Binding an Aromatic and Acidic Surface of TsaE

A surface that mixes aromatic rings with carboxylates poses a chemical problem: a binder must cover the rings without stripping nearby charges of water and leaving them unpaired. The site studied here, on the tRNA threonylcarbamoyladenosine biosynthesis protein TsaE from Pseudomonadota, was of this kind. All structures and binding outcomes were computed, and none was measured.

Target sequence: MNVFLADEAETLAFAGRFFAERVRPGWVVYLHGQLGAGKTTFVRGCLRATGYQGIVKSPTYTLVEEYRLDNGLTLYHFDLYRLNDSSELEWMGIRDYFRPDSIAFIEWPERGAGLLPAPDAEVALKPQGQGRVIGLTEASSTTAD

Starting minibinder, 76 residues: QELDLDFDGLSAEEIVAKLRELRRAAARNEFTDEDMERFHKSPRFRRMYEKSPEVKRENRRLFKVFIRKRNERRAQ

This is the structural model for those sequences.
Amino acid sequence: MNVFLADEAETLAFAGRFFAERVRPGWVVYLHGQLGAGKTTFVRGCLRATGYQGIVKSPTYTLVEEYRLDNGLTLYHFDLYRLNDSSELEWMGIRDYFRPDSIAFIEWPERGAGLLPAPDAEVALKPQGQGRVIGLTEASSTTAD
Amino acid sequence: QELDLDFDGLSAEEIVAKLRELRRAAARNEFTDEDMERFHKSPRFRRMYEKSPEVKRENRRLFKVFIRKRNERRAQ
């Protein structure tokens, strides 16, 4: 599906609804889009839906940031923009992050091709004027409402 | 000056202690990609990594320091 979002506030709200209504424990979500397209804003919106009120920045230098949620789940935010070689994913133990009690959001997933699990959903953000168009695709046709 | 990357015969607890030492070296920019590759190829490290949550956790801490420092240097 494709949706136009006029600004950051609409992006945060859409992300929060997506997280609350669609995302399930164990999900992996790929985030696509150019620098500044709104990928980190989308993750922030998702985290706000959990009640998290702190700073959300892309972990560009550390590749991963962890958020412990009140419901016992852990949200991992990956940014693979600066990934130099696929061996770095092995060194970090990337496979250990994808657990039934975790949710992973991965910016720049193409940099980790071949070592990442298949996504449960993909979100593509493309700037348009002061807003953005968001394409959302889920791997399963079965949805829980 | 020279890092000890030999893991042969070490217990999980001794490996954790060594990983903490390597993390301190990484924080000082004294731990290279080649060092990281070498110790991740160690059969003893790999075996204990698969068995020990403590080794996994300490490896994550080392990696975060290492990768942040490496990426900061490359961004200059």

Each set of swaps was made in the working design, the best binder found up to that point. Residues belong to the binder unless identified as the target's.

The first design put methionine in place of both Lys56 and Arg60, and threonine in place of Arg74, all in helix 4. On the target, Lys56 had formed a salt bridge with Asp96, Arg60 had hydrogen-bonded to Tyr76 and the Asp96 backbone while touching Tyr97, and Arg74 had bonded to Asn84. Predicted binding worsened. Both methionines lay against target Asp96, and Thr74 had no stable partner, suggesting that nonpolar contact could not replace the lost polar bonds.

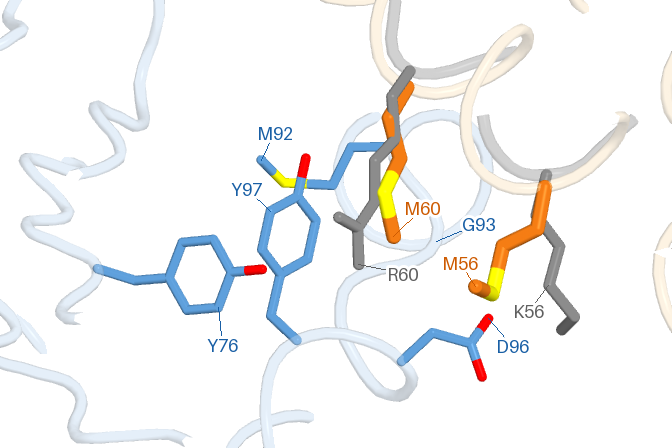
Methionine in place of Lys56 and Arg60 near target Tyr76, Asp96 and Tyr97, with old side chains gray, new ones orange and target residues blue. Here and below, any dashes link polar atoms that lie close in one sampled model; the discussion ignores those that don't recur across predictions.

Next came tyrosine in place of Glu37, phenylalanine in place of Tyr49 and aspartate in place of Asn71. The originals had, respectively, touched target Trp91 and hydrogen-bonded to target Asp96 and the target's Tyr61 backbone. With these swaps, computed affinity fell sharply. No reliable pose emerged, so contacts could not explain the loss.

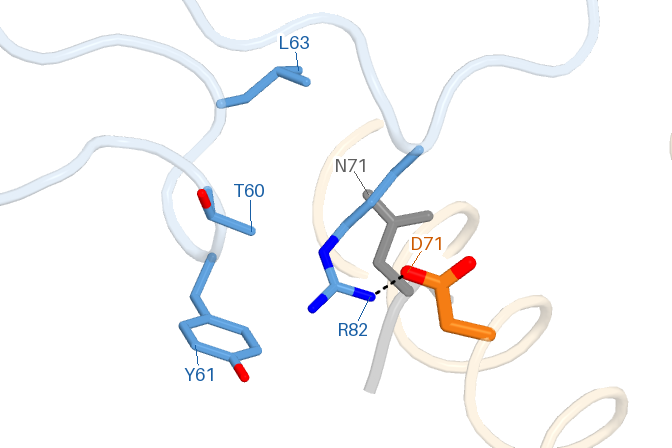
Aspartate in place of Asn71, near target Tyr61 and Arg82.

The third design had glutamine in place of Tyr49, valine in place of Ile67 and histidine in place of Arg74. On the target, Tyr49 had bonded to Asp96 and Arg74 to Asn84, while Ile67 rested against Thr62, Leu63 and Glu88. This variant was predicted to engage TsaE far less strongly than the working design. Gln49 only grazed target Gly93, His74 only grazed target Asn84, and Val67 no longer reached target Glu88. The shorter side chains probably fell short of their partners.

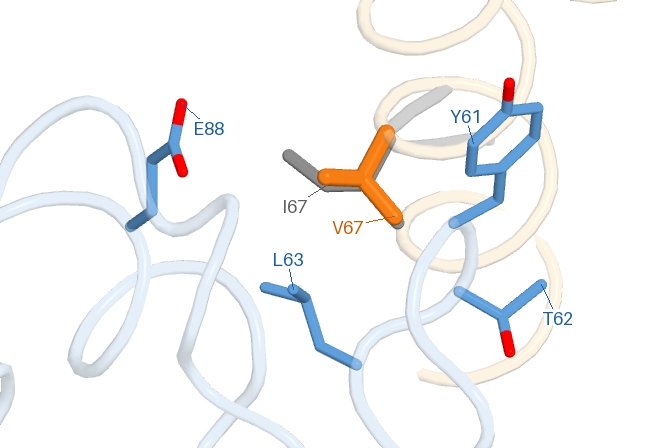
Valine in place of Ile67, near target Thr62, Leu63 and Glu88.

Methionine in place of His40 was then paired with threonine in place of Arg74, the partner of target Asn84. His40, in helix 2, had lain against target Trp91 and hydrogen-bonded to its backbone. The modelled effect was a reduction in binding. Met40 kept the packing without the bond, and Thr74 again made no lasting contact; either loss could have been responsible.

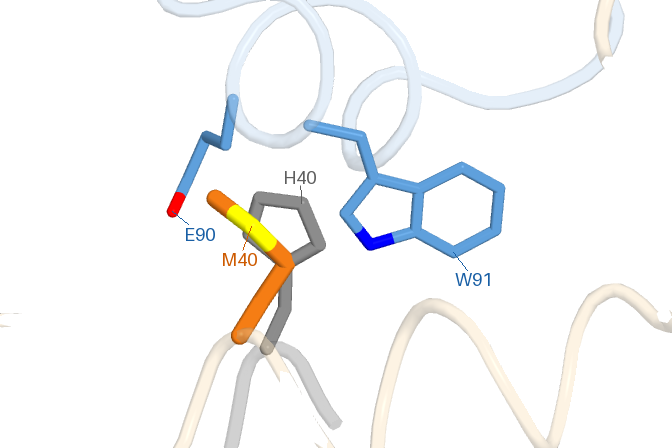
Methionine in place of His40, near target Glu90 and Trp91.

The fifth design placed arginine in place of Glu37, which had touched target Trp91, and glutamine in place of Arg74, which had bonded to target Asn84. Following these swaps, the binder was expected to bind more tightly, and it became the working design. Both interactions survived. Arginine may have better suited the aromatic ring and its acidic surroundings, although neither swap was tested alone.

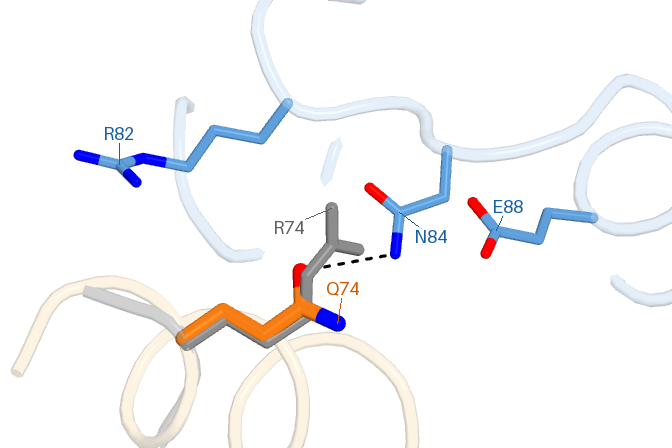
Glutamine in place of Arg74, near target Arg82, Asn84 and Glu88.

To this were added methionine in place of Phe31, arginine in place of Lys64 and leucine in place of Glu72. Loop residue Phe31 had no regular partner, Lys64 had touched target Thr62 and paired with target Glu65, and Glu72 had rested on target Tyr61. Predicted binding improved, and all three swaps were carried forward. Arg64 kept lysine's contacts and added a hydrogen bond to the target's Val64 backbone, while Leu72 offered target Tyr61 a nonpolar surface. Either could have contributed.

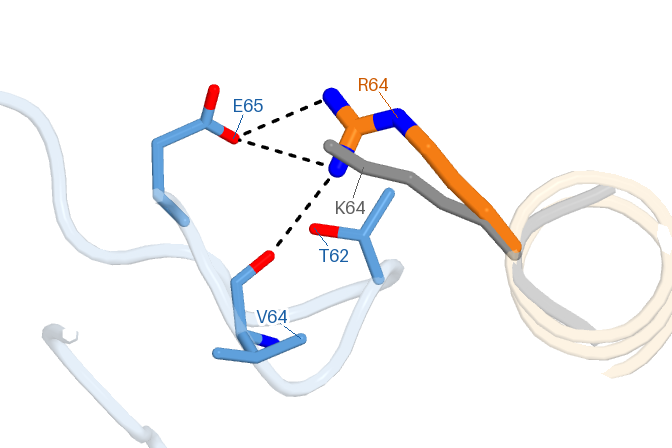
Arginine in place of Lys64, near target Thr62, Val64 and Glu65.

The seventh design had alanine in place of Lys18, outside the interface in helix 1, and tryptophan in place of Phe66, which had lain against target Trp91. With these swaps, computed affinity stayed about where it was, and neither was kept. Trp66 met the same partner, so the larger ring apparently added little.

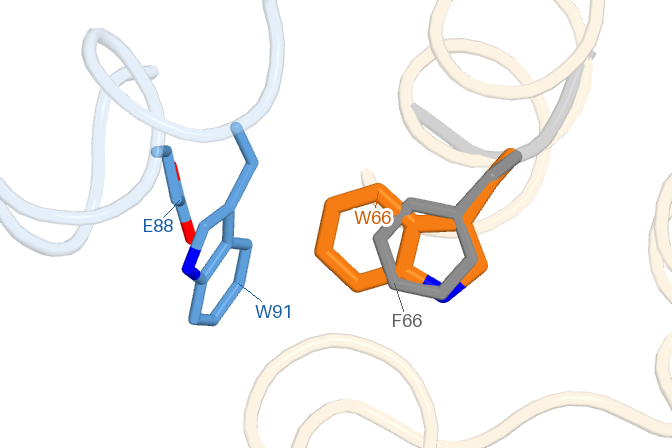
Tryptophan in place of Phe66, near target Glu88 and Trp91.

The same two swaps were then combined with leucine in place of Arg68, which had touched target Thr62. This variant was predicted to engage TsaE about as strongly as the working design, which was retained. Leu68 reached target Tyr61 and Thr62, and Trp66 reached target Glu88 and Trp91, but the wider contact brought no evident benefit.

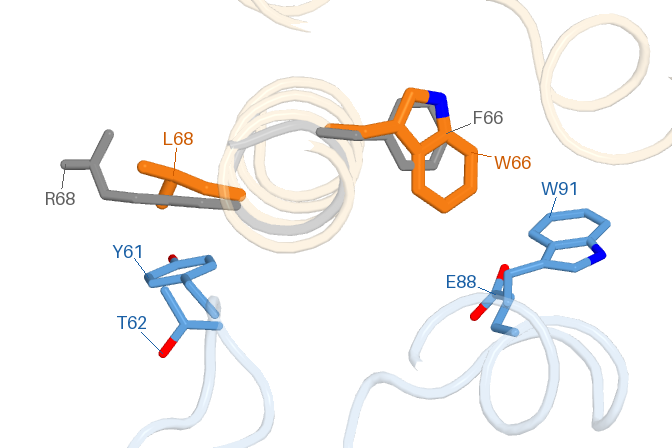
Leucine in place of Arg68 and tryptophan in place of Phe66, near target Tyr61, Thr62, Glu88 and Trp91.

The ninth design put histidine in place of Ile67, which had covered target Thr62 and Leu63, and glutamine in place of Leu72, which had rested on target Tyr61. The modelled effect was a large reduction in binding. His67 kept its neighbours and bonded to the target's Tyr61 backbone, but Gln72 lost contact and Arg64 lost its backbone bond. The new hydrogen bond seemingly did not repay the disturbed packing.

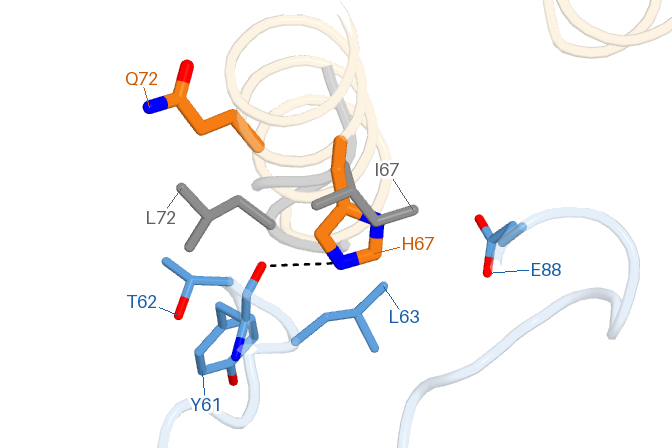
Histidine in place of Ile67 and glutamine in place of Leu72, near target Tyr61, Thr62 and Leu63.

Glutamine in place of Met36 and methionine in place of Phe66 then altered side chains that met target Trp91 from separate helices. Following these swaps, the binder was expected to bind much less tightly. Gln36 stayed against the tryptophan, but Met66 did not, and the backbone bond from His40 disappeared. The enclosure around the ring had probably loosened.

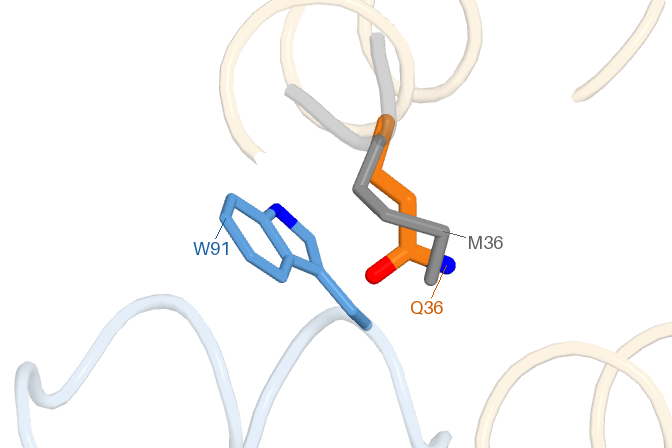
Glutamine in place of Met36, beside target Trp91.

The eleventh design had aspartate in place of both Arg60, the partner of target Tyr76 and Tyr97, and Leu72, the partner of target Tyr61. Predicted binding worsened greatly. Asp60 hydrogen-bonded to target Tyr97, but Asp72 made no stable contact and Arg64 lost its interactions. A short, negative side chain at position 60 plausibly suited this acidic region poorly.

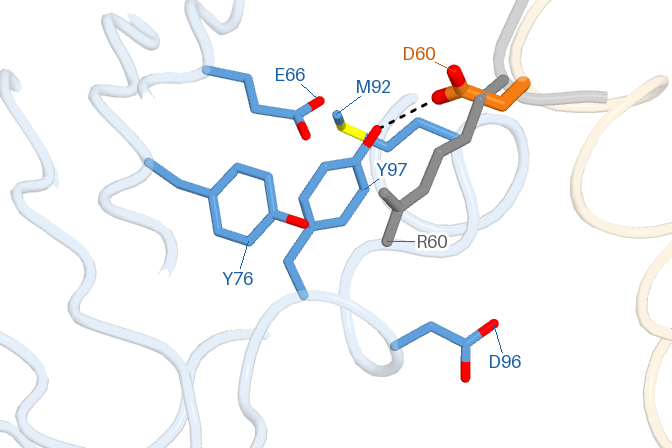
Aspartate in place of Arg60, near target Glu66, Tyr76, Asp96 and Tyr97.

Lysine in place of Arg64 came next, with phenylalanine in place of Asn71 and glutamate in place of Gln74. On the target, Arg64 had engaged Thr62, Val64 and Glu65, Asn71 had bonded to the Tyr61 backbone and touched Arg82, and Gln74 had bonded to Asn84. With these swaps, computed affinity fell steeply. Glu74 kept its bond, but Lys64 disengaged and Phe71 merely rested on target Tyr61. Arg68, Leu72 and Ala75 also lost contact, suggesting that the bulky ring displaced the end of helix 4.

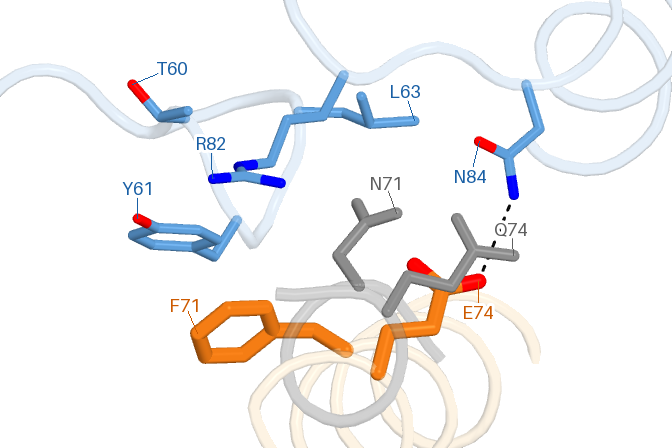
Phenylalanine in place of Asn71 and glutamate in place of Gln74, near target Tyr61, Arg82 and Asn84.

The thirteenth design combined serine in place of Asp33, lysine in place of Arg64 and glutamate in place of Leu72. On the target, Asp33 had touched Trp91 near the like charge of Glu88, Arg64 had engaged Thr62, Val64 and Glu65, and Leu72 had met Tyr61. This variant was predicted to engage TsaE about as strongly as the working design and was not adopted. Ser33 and Glu72 preserved the packing, while Lys64 only brushed the target. Relief of repulsion may have offset the lost arginine bonds, or those bonds may have mattered little.

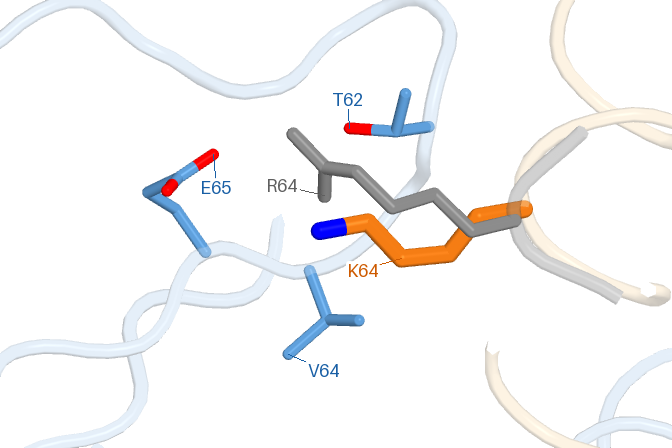
Lysine in place of Arg64, near target Thr62, Val64 and Glu65.

Leucine in place of Phe66, a neighbour of target Trp91, was then paired with lysine in place of Ala75, a neighbour of target Tyr61. The modelled effect was a large loss of binding. Lys75 kept its partner, but Leu66 did not, and His40 lost its backbone bond. The resemblance to the Met66 design suggested that position 66 needed an aromatic ring, although neither design isolated that swap.

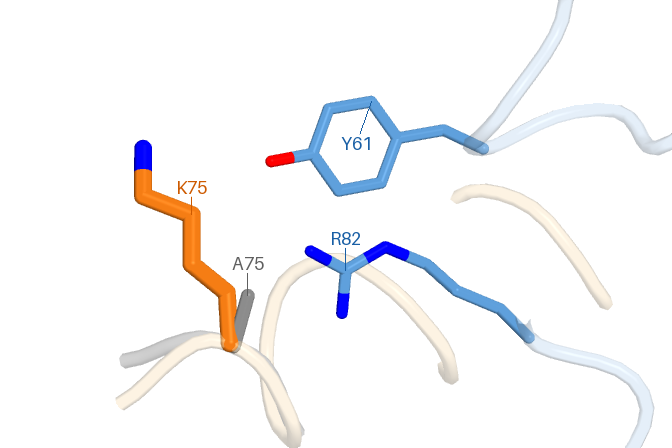
Lysine in place of Ala75, near target Tyr61 and Arg82.

The fifteenth design had serine in place of Met36, glutamine in place of Tyr49 and histidine in place of Arg64. On the target, Met36 had touched Trp91, Tyr49 had bonded to Asp96, and Arg64 had bonded to Val64 and Glu65. Following these swaps, the binder was expected to bind far less tightly. Ser36 still touched target Trp91, Gln49 bonded to that residue's backbone as His40 ceased to, and His64 made only glancing contact. The binder had apparently shifted into a poorer fit.

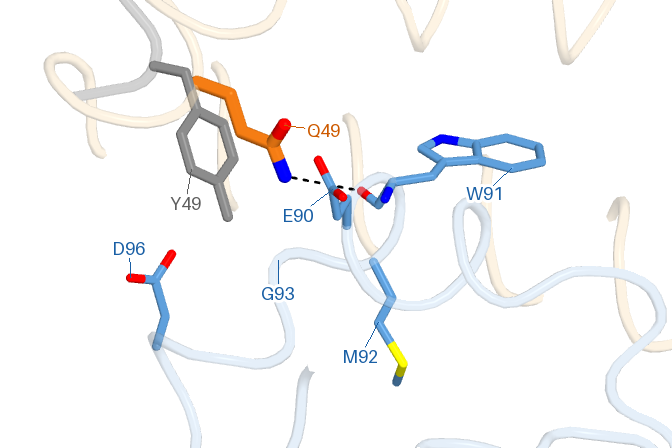
Glutamine in place of Tyr49, near target Trp91, Gly93 and Asp96.

Another design put valine in place of Met36, phenylalanine in place of Arg60 and lysine in place of Ile67. On the target, Met36 had met Trp91, Arg60 had met Tyr76 and Tyr97, and Ile67 had covered Thr62 and Leu63. Predicted binding worsened greatly. Val36 kept its partner, and Phe60 lay against target Val64, Glu66 and Tyr97 without a hydrogen bond. Lys67 gained a salt bridge to target Glu88 as Arg70 lost its own, so the new charge probably gained little while sitting on a partly nonpolar patch.

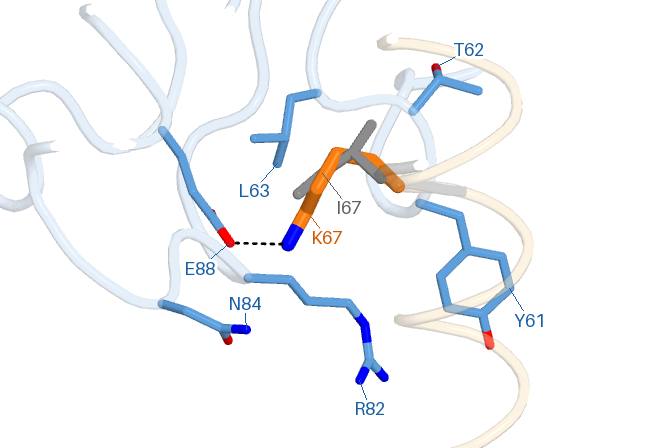
Lysine in place of Ile67, near target Thr62, Leu63 and Glu88.

The sixth design was therefore the best, with a confidently modelled interface and better predicted binding than the start. It carried methionine in place of Phe31, arginine in place of both Glu37 and Lys64, leucine in place of Glu72 and glutamine in place of Arg74.

Final sequence: QELDLDFDGLSAEEIVAKLRELRRAAARNEMTDEDMRRFHKSPRFRRMYEKSPEVKRENRRLFRVFIRKRNLRQAQ

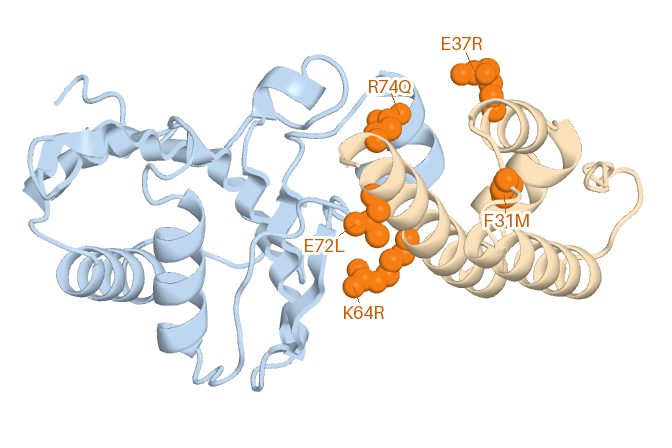
The whole final complex, with the target pale blue, the binder pale orange and side chains that differ from the start as orange spheres.

Because swaps always came in groups, preferences at single positions remained inferences. The predictions favored enclosing target Trp91 with Met36, Arg37, a hydrogen-bonding His40 and an aromatic residue at 66, alongside Asn59 and Phe63, which were never varied. Along the target loop from Tyr61 to Leu63, they favored nonpolar Ile67 and a compact, backbone-bonding Asn71. Around these patches they favored polar partners: Tyr49 and Lys56 for target Asp96, Arg60 for target Tyr76 and Gln74 for target Asn84, with the unvaried Arg70 pairing with target Glu88. Arg64 and Leu72 suited the site but, like Arg68, were replaceable in some combinations. The predictions disfavored designs that removed the ring at 66, shortened the side chain at 36, made 67 smaller or polar, put acid or bulk at 71, or gave up the polar bonds at 40, 49 and 60.